# Tuning a helical minibinder against Tae4

The surface covered by this binder was made mostly of loops, with glycine-rich stretches, exposed aromatic side chains and several arginines. It belonged to a Tae4 family amidase, a type VI secretion effector from Massilia.

Target sequence: MKPSYAQVLQHFPAHTSRHELYSEIGWDDLSNNPAYMNTCAVRMSYGLLRAGVPLPGARIKAKSGPLAGKYIEPGQAKLSEILKIVWGKPEVYPDEDAARVGIGDRTGVISFFRIGGGPIGHIDLIAQRPGSRFQDCARTCYWAAKPIWFWPLN

The starting binder had 65 residues, forming three helices and a short C-terminal tail.

Starting sequence: MTLPEKAYKEFKQKAANATDEEKKKLFTELARMYDRLSKTGSMTEEEKKKLYELLMRAFGLIDDN

Here is the predicted structure of the unmutated complex.
Amino acid sequence: MKPSYAQVLQHFPAHTSRHELYSEIGWDDLSNNPAYMNTCAVRMSYGLLRAGVPLPGARIKAKSGPLAGKYIEPGQAKLSEILKIVWGKPEVYPDEDAARVGIGDRTGVISFFRIGGGPIGHIDLIAQRPGSRFQDCARTCYWAAKPIWFWPLN
Amino acid sequence: MTLPEKAYKEFKQKAANATDEEKKKLFTELARMYDRLSKTGSMTEEEKKKLYELLMRAFGLIDDN
């Protein structure tokens, strides 16, 4: 079952520092580990779990805070595959132009694969900003990505 | 437009918009790497490792808002 966009957003730690986030979930030992400095999937996992979305196959246990004992997925690509399991197939777009047209004024989860053709992606919440035709991500979008996946949330 | 060329433009804009000096330096270096890739069409293994490190640092700095 999919939560509303607002339910995920209210729990989504868009602006919490990495150190504050990791302290809350008992990951102080990972805060300065280079392999864990890309927090996008951790933040999405946090928002999804707090909104009641299970993450089967997530790899790293939260040790403290509201999610203690639950598993968080720190990888963007793996978290996207988990969401295929729990929400079904995303809308798949080949580029920014297709994604912006296809997503329109809807809100939801967006996953950007292989930014700039490189090895790293980004996963975020997306909505059309009031008074604007453009979509913005809750943290930041990386439109130089291929493919771009989208799951609408009402 | 190729994906590296698009990434060049995107990181160039992020560098122009950044107020934090460390973020601005990272986004500028990322833009330079993607500019080179868009022109040469390839990266060495050393360049790929460097790109990964720069992206991880940039994501870390974005997260420390």

Every structure and effect on binding described here came from computation, not experiment. Each mutant was made from, and compared with, the best design so far, called the parent.

## The binder's C-terminal end and helix 2

Our calculations indicated that D to N at position 64 was neutral toward complex formation. In the binder's tail, D64 had formed a salt bridge with target R18, whereas the uncharged asparagine only grazed target R18 and H19. That bridge seemed dispensable, and the parent was retained.

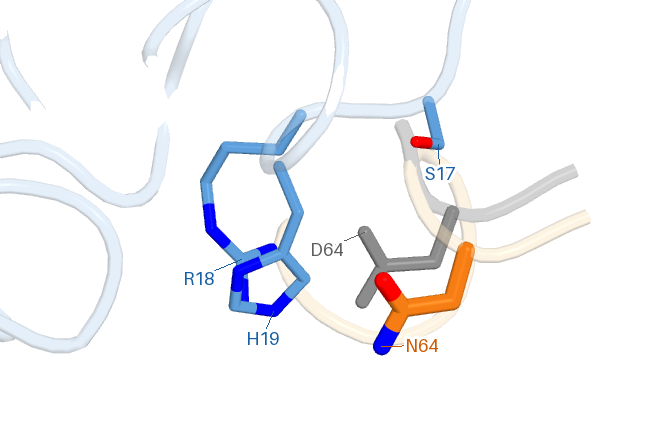
D to N at position 64 beside target S17, R18 and H19, with the old side chain gray, the new one orange and target residues blue, as in all close-ups. The close-ups each come from a single predicted structure, whose polar contacts are dashed; the discussion ignores those that don't recur across predictions.

With L to D at position 61, the predicted grip on the target tightened greatly. The leucine, at the end of helix 3, had made no lasting contact. Aspartate formed salt bridges with target R43 and R139, lay against S17 and shared backbone hydrogen bonds with R18. A negative charge probably suited this cluster of arginines much better than a hydrocarbon did. This mutant became the parent.

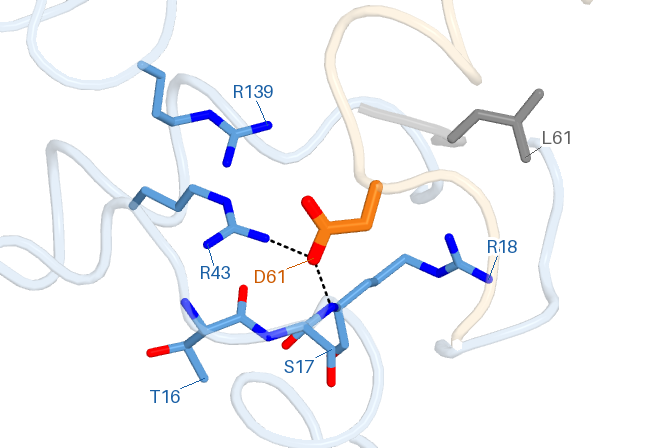
L to D at position 61, with target T16, S17, R18, R43 and R139.

On this prediction, L to Q at position 37 would make binding no different. Both side chains merely brushed target G116 from helix 2, so polarity here apparently mattered little. Leucine stayed.

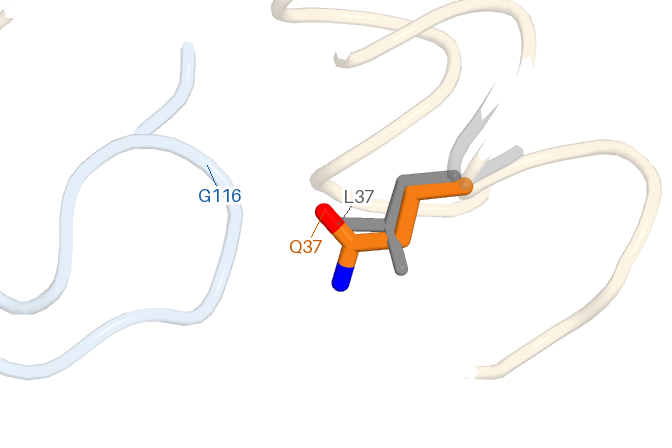
L to Q at position 37, near target G116.

## Helix 1, the tail and the end of helix 3

Consider E to L at position 10 together with K to R at position 14, which worsened predicted binding severely. In helix 1, E10 had rested on target Y142 and W143 and hydrogen-bonded to the backbone of W143 and A144. Binder K14 had hydrogen-bonded to target T140 and the C141 backbone while lying against Y142. The mutant could not be placed reliably on the target and was dropped. Leucine's inability to make side-chain hydrogen bonds was a plausible cause, but the pair did not separate the two effects.

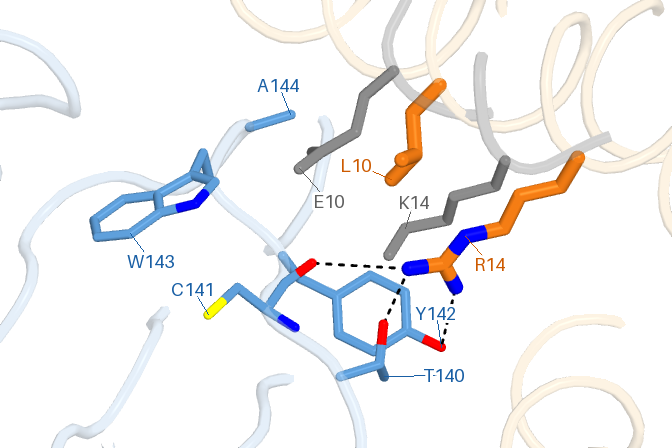
E to L at position 10 and K to R at position 14, with target T140, C141, Y142, W143 and A144.

Our calculations indicated that D to N at position 64, now in the parent carrying D61, was again neutral. The aspartate only skimmed target H19 in this setting, and asparagine found no stable partner. With little to lose or gain, the parent stood.

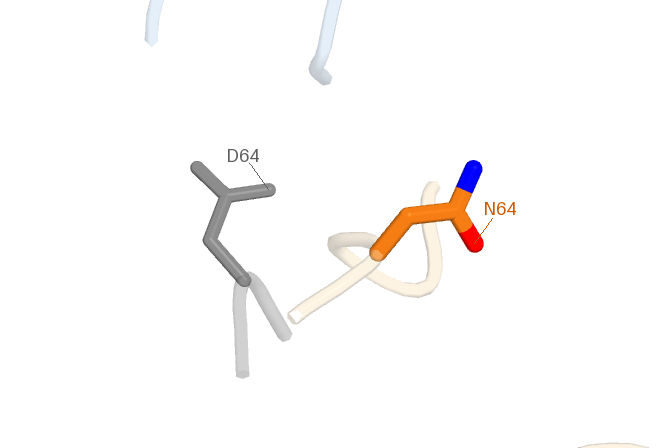
D to N at position 64, with the old binder laid onto the new pose and no target residue close enough to draw.

With D to G at position 61, the modelled grip loosened. Glycine gave up the salt bridges to target R43 and R139 and the hydrogen bonds with R18. Since both leucine and glycine fell short of aspartate, the carboxylate itself seemed valuable, and it was kept.

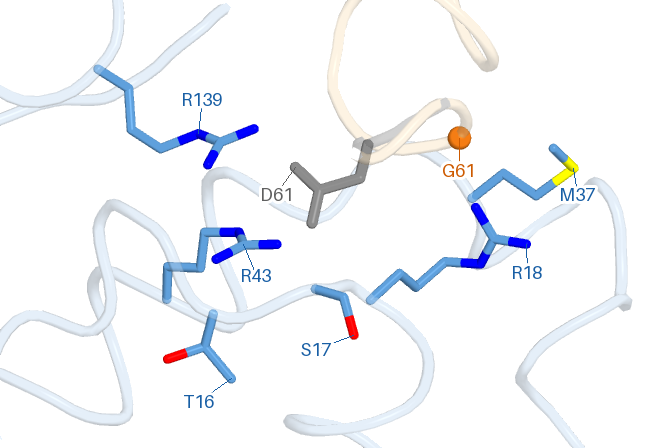
D to G at position 61, with target T16, S17, R18, M37, R43 and R139.

F to E at position 59 would, by prediction, make binding weaker. From helix 3, F59 had nestled against target N38, I115, I120 and Y142. Glutamate gained a salt bridge with target R139 and a hydrogen bond to Y142, but left the other residues behind. The polar bonds apparently could not repay the lost nonpolar packing, so the substitution was discarded.

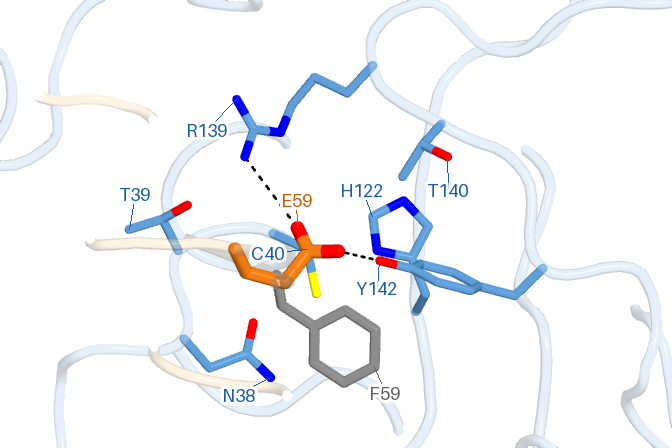
F to E at position 59, with target N38, T39, C40, H122, R139, T140 and Y142.

Consider A to F at position 58, which sharply worsened computed binding. The alanine in helix 3 had scarcely reached target Y142, and phenylalanine pressed against it. Nearby, binder D61 switched its salt bridge from target R43 to R18. The rigid ring may have been too bulky for this spot, and it was not adopted.

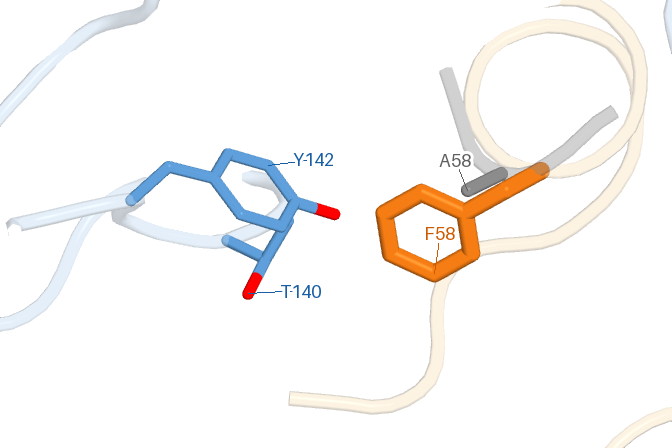
A to F at position 58, beside target T140 and Y142.

## Along the binder's three helices

Our calculations indicated that L to S at position 3 strongly disfavored complex formation. At the start of helix 1, leucine had covered target G116, G117, A144, A145 and K146, a patch that serine hardly reached. Glycines and alanines leave an open surface, which probably needed a sizeable nonpolar side chain from the binder. L3 remained.

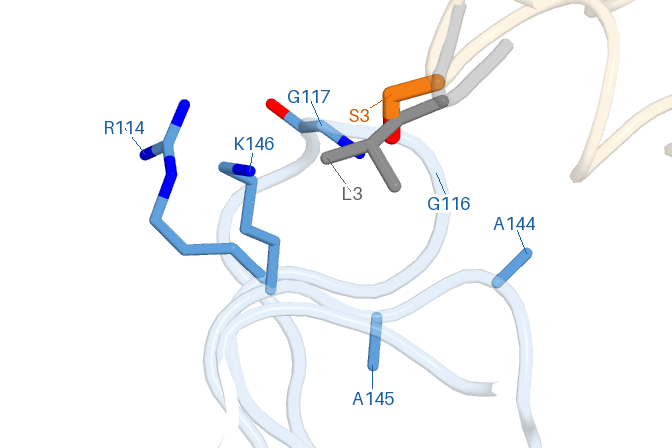
L to S at position 3, with target R114, G116, G117, A144, A145 and K146.

With A to L at position 58, the predicted grip neither tightened nor loosened. Leucine leaned on target Y142, while binder F59 lost touch with target I115 and binder D61 lost its bridge to target R43. Smaller and more flexible than phenylalanine, leucine was perhaps easier to accommodate, but it offered no net benefit and alanine was retained.

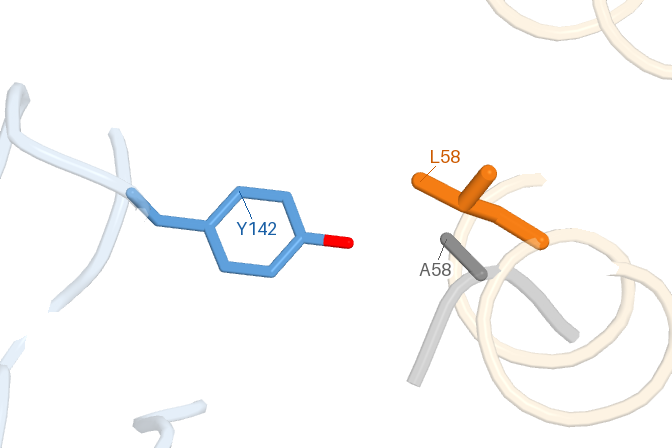
A to L at position 58, beside target Y142.

On this prediction, K to F at position 6 would make binding much weaker. Both residues lay against target E96, W143 and A144 from helix 1, but only lysine could form a salt bridge with E96. Replacing a flexible, positive side chain with a nonpolar ring beside that acid was the likely cost. The parent kept K6.

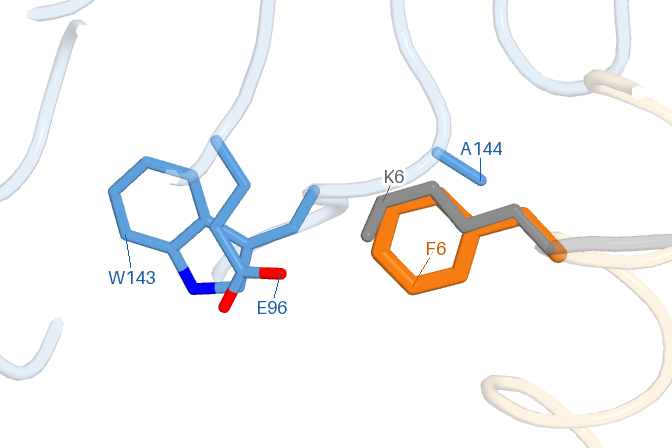
K to F at position 6, with target E96, W143 and A144.

Consider E to H at position 10, which greatly worsened predicted binding. No dependable pose emerged, so changing E10 alone was enough to unsettle the model. A carboxylate is well suited to accepting hydrogen bonds from backbone amides such as those of target W143 and A144, and presumably neither histidine nor the earlier leucine could reproduce that arrangement. Glutamate stayed.

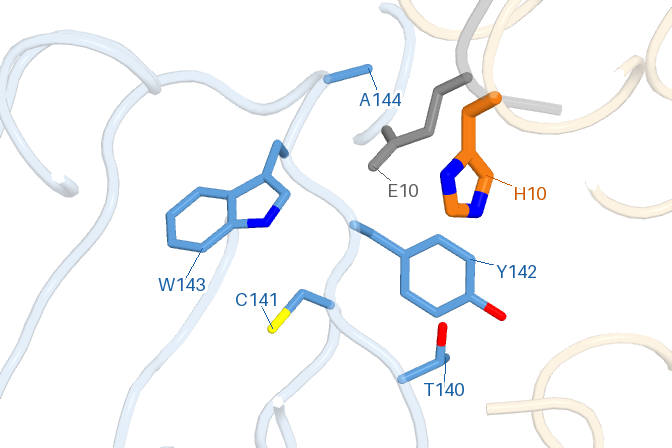
E to H at position 10, with target T140, C141, Y142, W143 and A144.

Our calculations indicated that R to S at position 57 disfavored complex formation. The arginine in helix 3 had only brushed target M37, and serine made no regular contact. So small a difference did not readily explain the result, although serine's lower helix propensity may have contributed. The mutant was set aside.

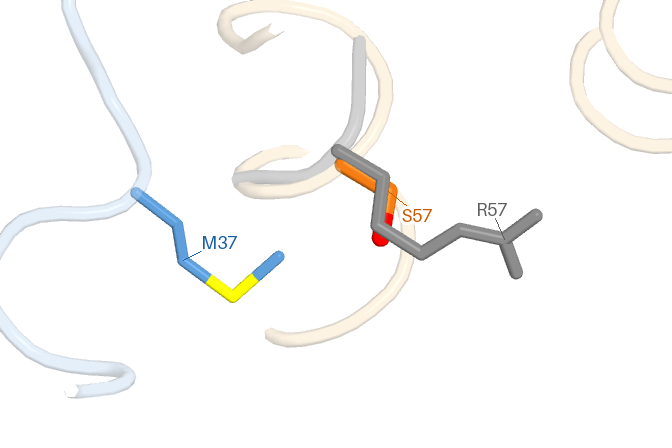
R to S at position 57, near target M37.

With F to A at position 11 and A to G at position 58, the computed grip loosened. Binder F11, in helix 1, had lain against target Y142, which alanine no longer reached. Glycine at 58 only grazed target T140 and Y142. Lost aromatic packing or a more flexible helix 3 could each have been responsible, and neither substitution was carried forward.

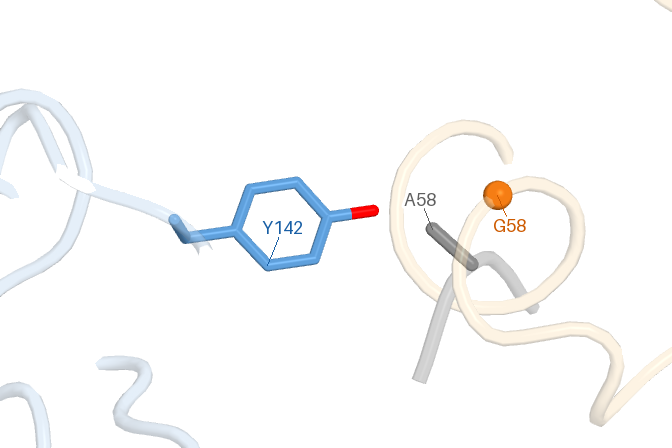
A to G at position 58, beside target Y142.

Y to N at position 34 combined with D to I at position 61 would, in the model, make binding far weaker. Binder Y34 had covered target G116 from helix 2, and asparagine barely reached it. Isoleucine forfeited the aspartate's bonds with target R18, R43 and R139. This agreed with the other uncharged residues at 61, although the tyrosine's share of the loss was unknown. The parent was unchanged.

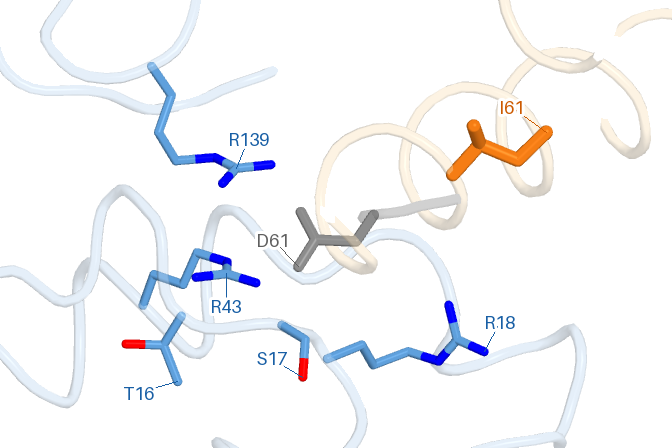
D to I at position 61, with target T16, S17, R18, R43 and R139.

Consider A to W at position 7, which drastically worsened predicted binding. The alanine in helix 1 had made only light contact with target G116 and A144, and the mutant yielded no trustworthy pose. Light contact evidently did not mean spare room, as tryptophan probably kept the helix from seating. A7 was kept.

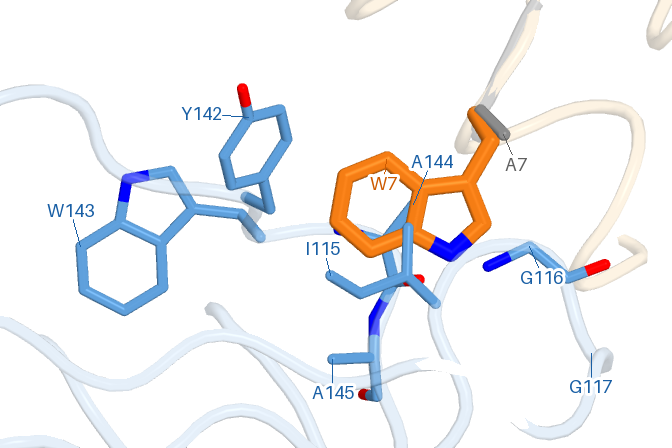
A to W at position 7, with the mutant laid onto the parent's pose near target I115, G116, G117 and Y142 to A145.

## Helix 3 and the loop beyond it

Our calculations indicated that E to M at position 53 favored complex formation. The glutamate in helix 3 had lacked a steady partner, whereas methionine settled against target P34 and M37, nonpolar residues that likely suited its flexible, greasy side chain. The backbone of binder G60 also gained hydrogen bonds to target T39, R43 and R139, although binder D61 lost its bridge to R43. This mutant became the parent.

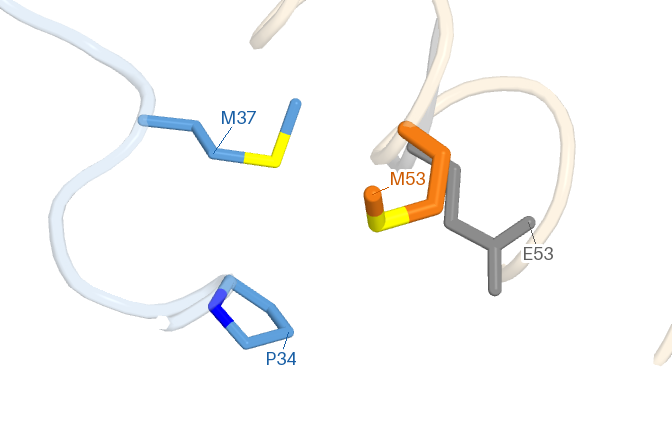
E to M at position 53, with target P34 and M37.

With I to D at position 62, the predicted grip loosened. The backbone of I62, at the start of the tail, had hydrogen-bonded to target R139. Aspartate lost that bond and only skirted target S17 and R18, while binder D63 stopped packing against target H15 and R139. Another acid in this already acidic stretch may have shifted the backbone, so isoleucine stayed.

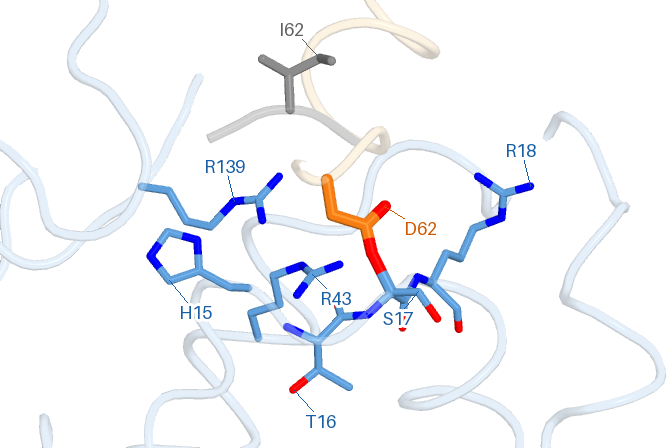
I to D at position 62, with target H15, T16, S17, R18, R43 and R139.

On this prediction, F to I at position 59 together with D to S at position 63 would make binding stronger. Isoleucine kept the contacts with target N38 and Y142 and traded I115 and I120 for C40 and H122, while binder L55 took up target I115. In the tail, serine preserved the hydrogen bond to target H15 but gave up the salt bridge with R139. A compact nonpolar residue may have fitted better at 59, but neither substitution was tested alone. Both were carried forward.

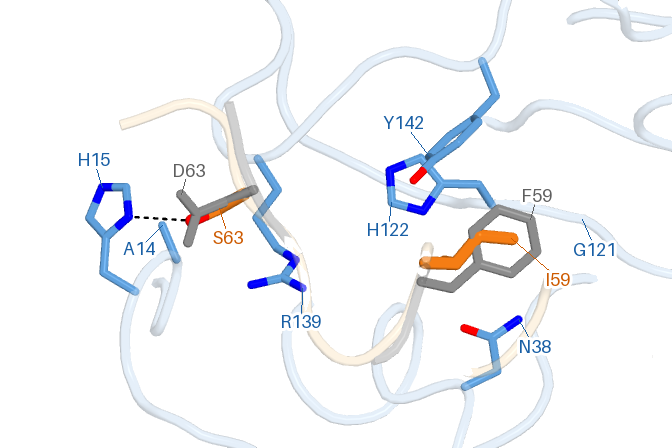
F to I at position 59 and D to S at position 63, with target A14, H15, N38, G121, H122, R139 and Y142.

## What the target's surface wanted

That mutant was the best design overall, with a confidently modelled interface and predicted binding far better than at the start. It carried E to M at position 53, F to I at position 59, L to D at position 61 and D to S at position 63.

Final sequence: MTLPEKAYKEFKQKAANATDEEKKKLFTELARMYDRLSKTGSMTEEEKKKLYMLLMRAIGDISDN

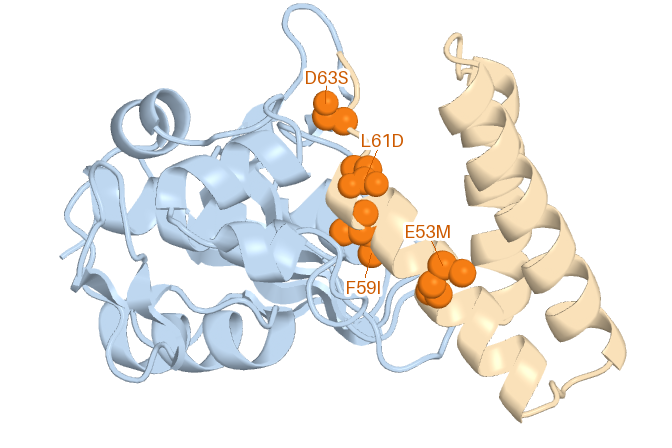
The whole final complex, with the target pale blue, the binder pale orange and side chains that differ from the start as orange spheres.

On helix 1, the predictions favored a sizeable nonpolar residue at 3, a small one at 7, and glutamate at 10 to bond with the backbone of target W143 and A144. They preferred lysine to phenylalanine at 6, although its bridge to target E96 was absent from the final model. Binder F11 and K14 lay against target Y142 but were never changed singly.

On helix 3, binder Y52, L55 and M56 covered target I120. The predictions favored nonpolar packing at 59, arginine over serine at 57, and methionine over glutamate at 53, though methionine's own contacts did not persist in the final model. They also favored aspartate at 61 among the target's arginines, where it ended up paired with R18. The backbone of binder positions 59, 60, 62 and 64 held target R139.

The choices to avoid, on these predictions, were large rings at 7 or 58, serine at 3, replacing E10, removing the charge at 61, and placing acids at 59 or 62 merely because arginines lay nearby.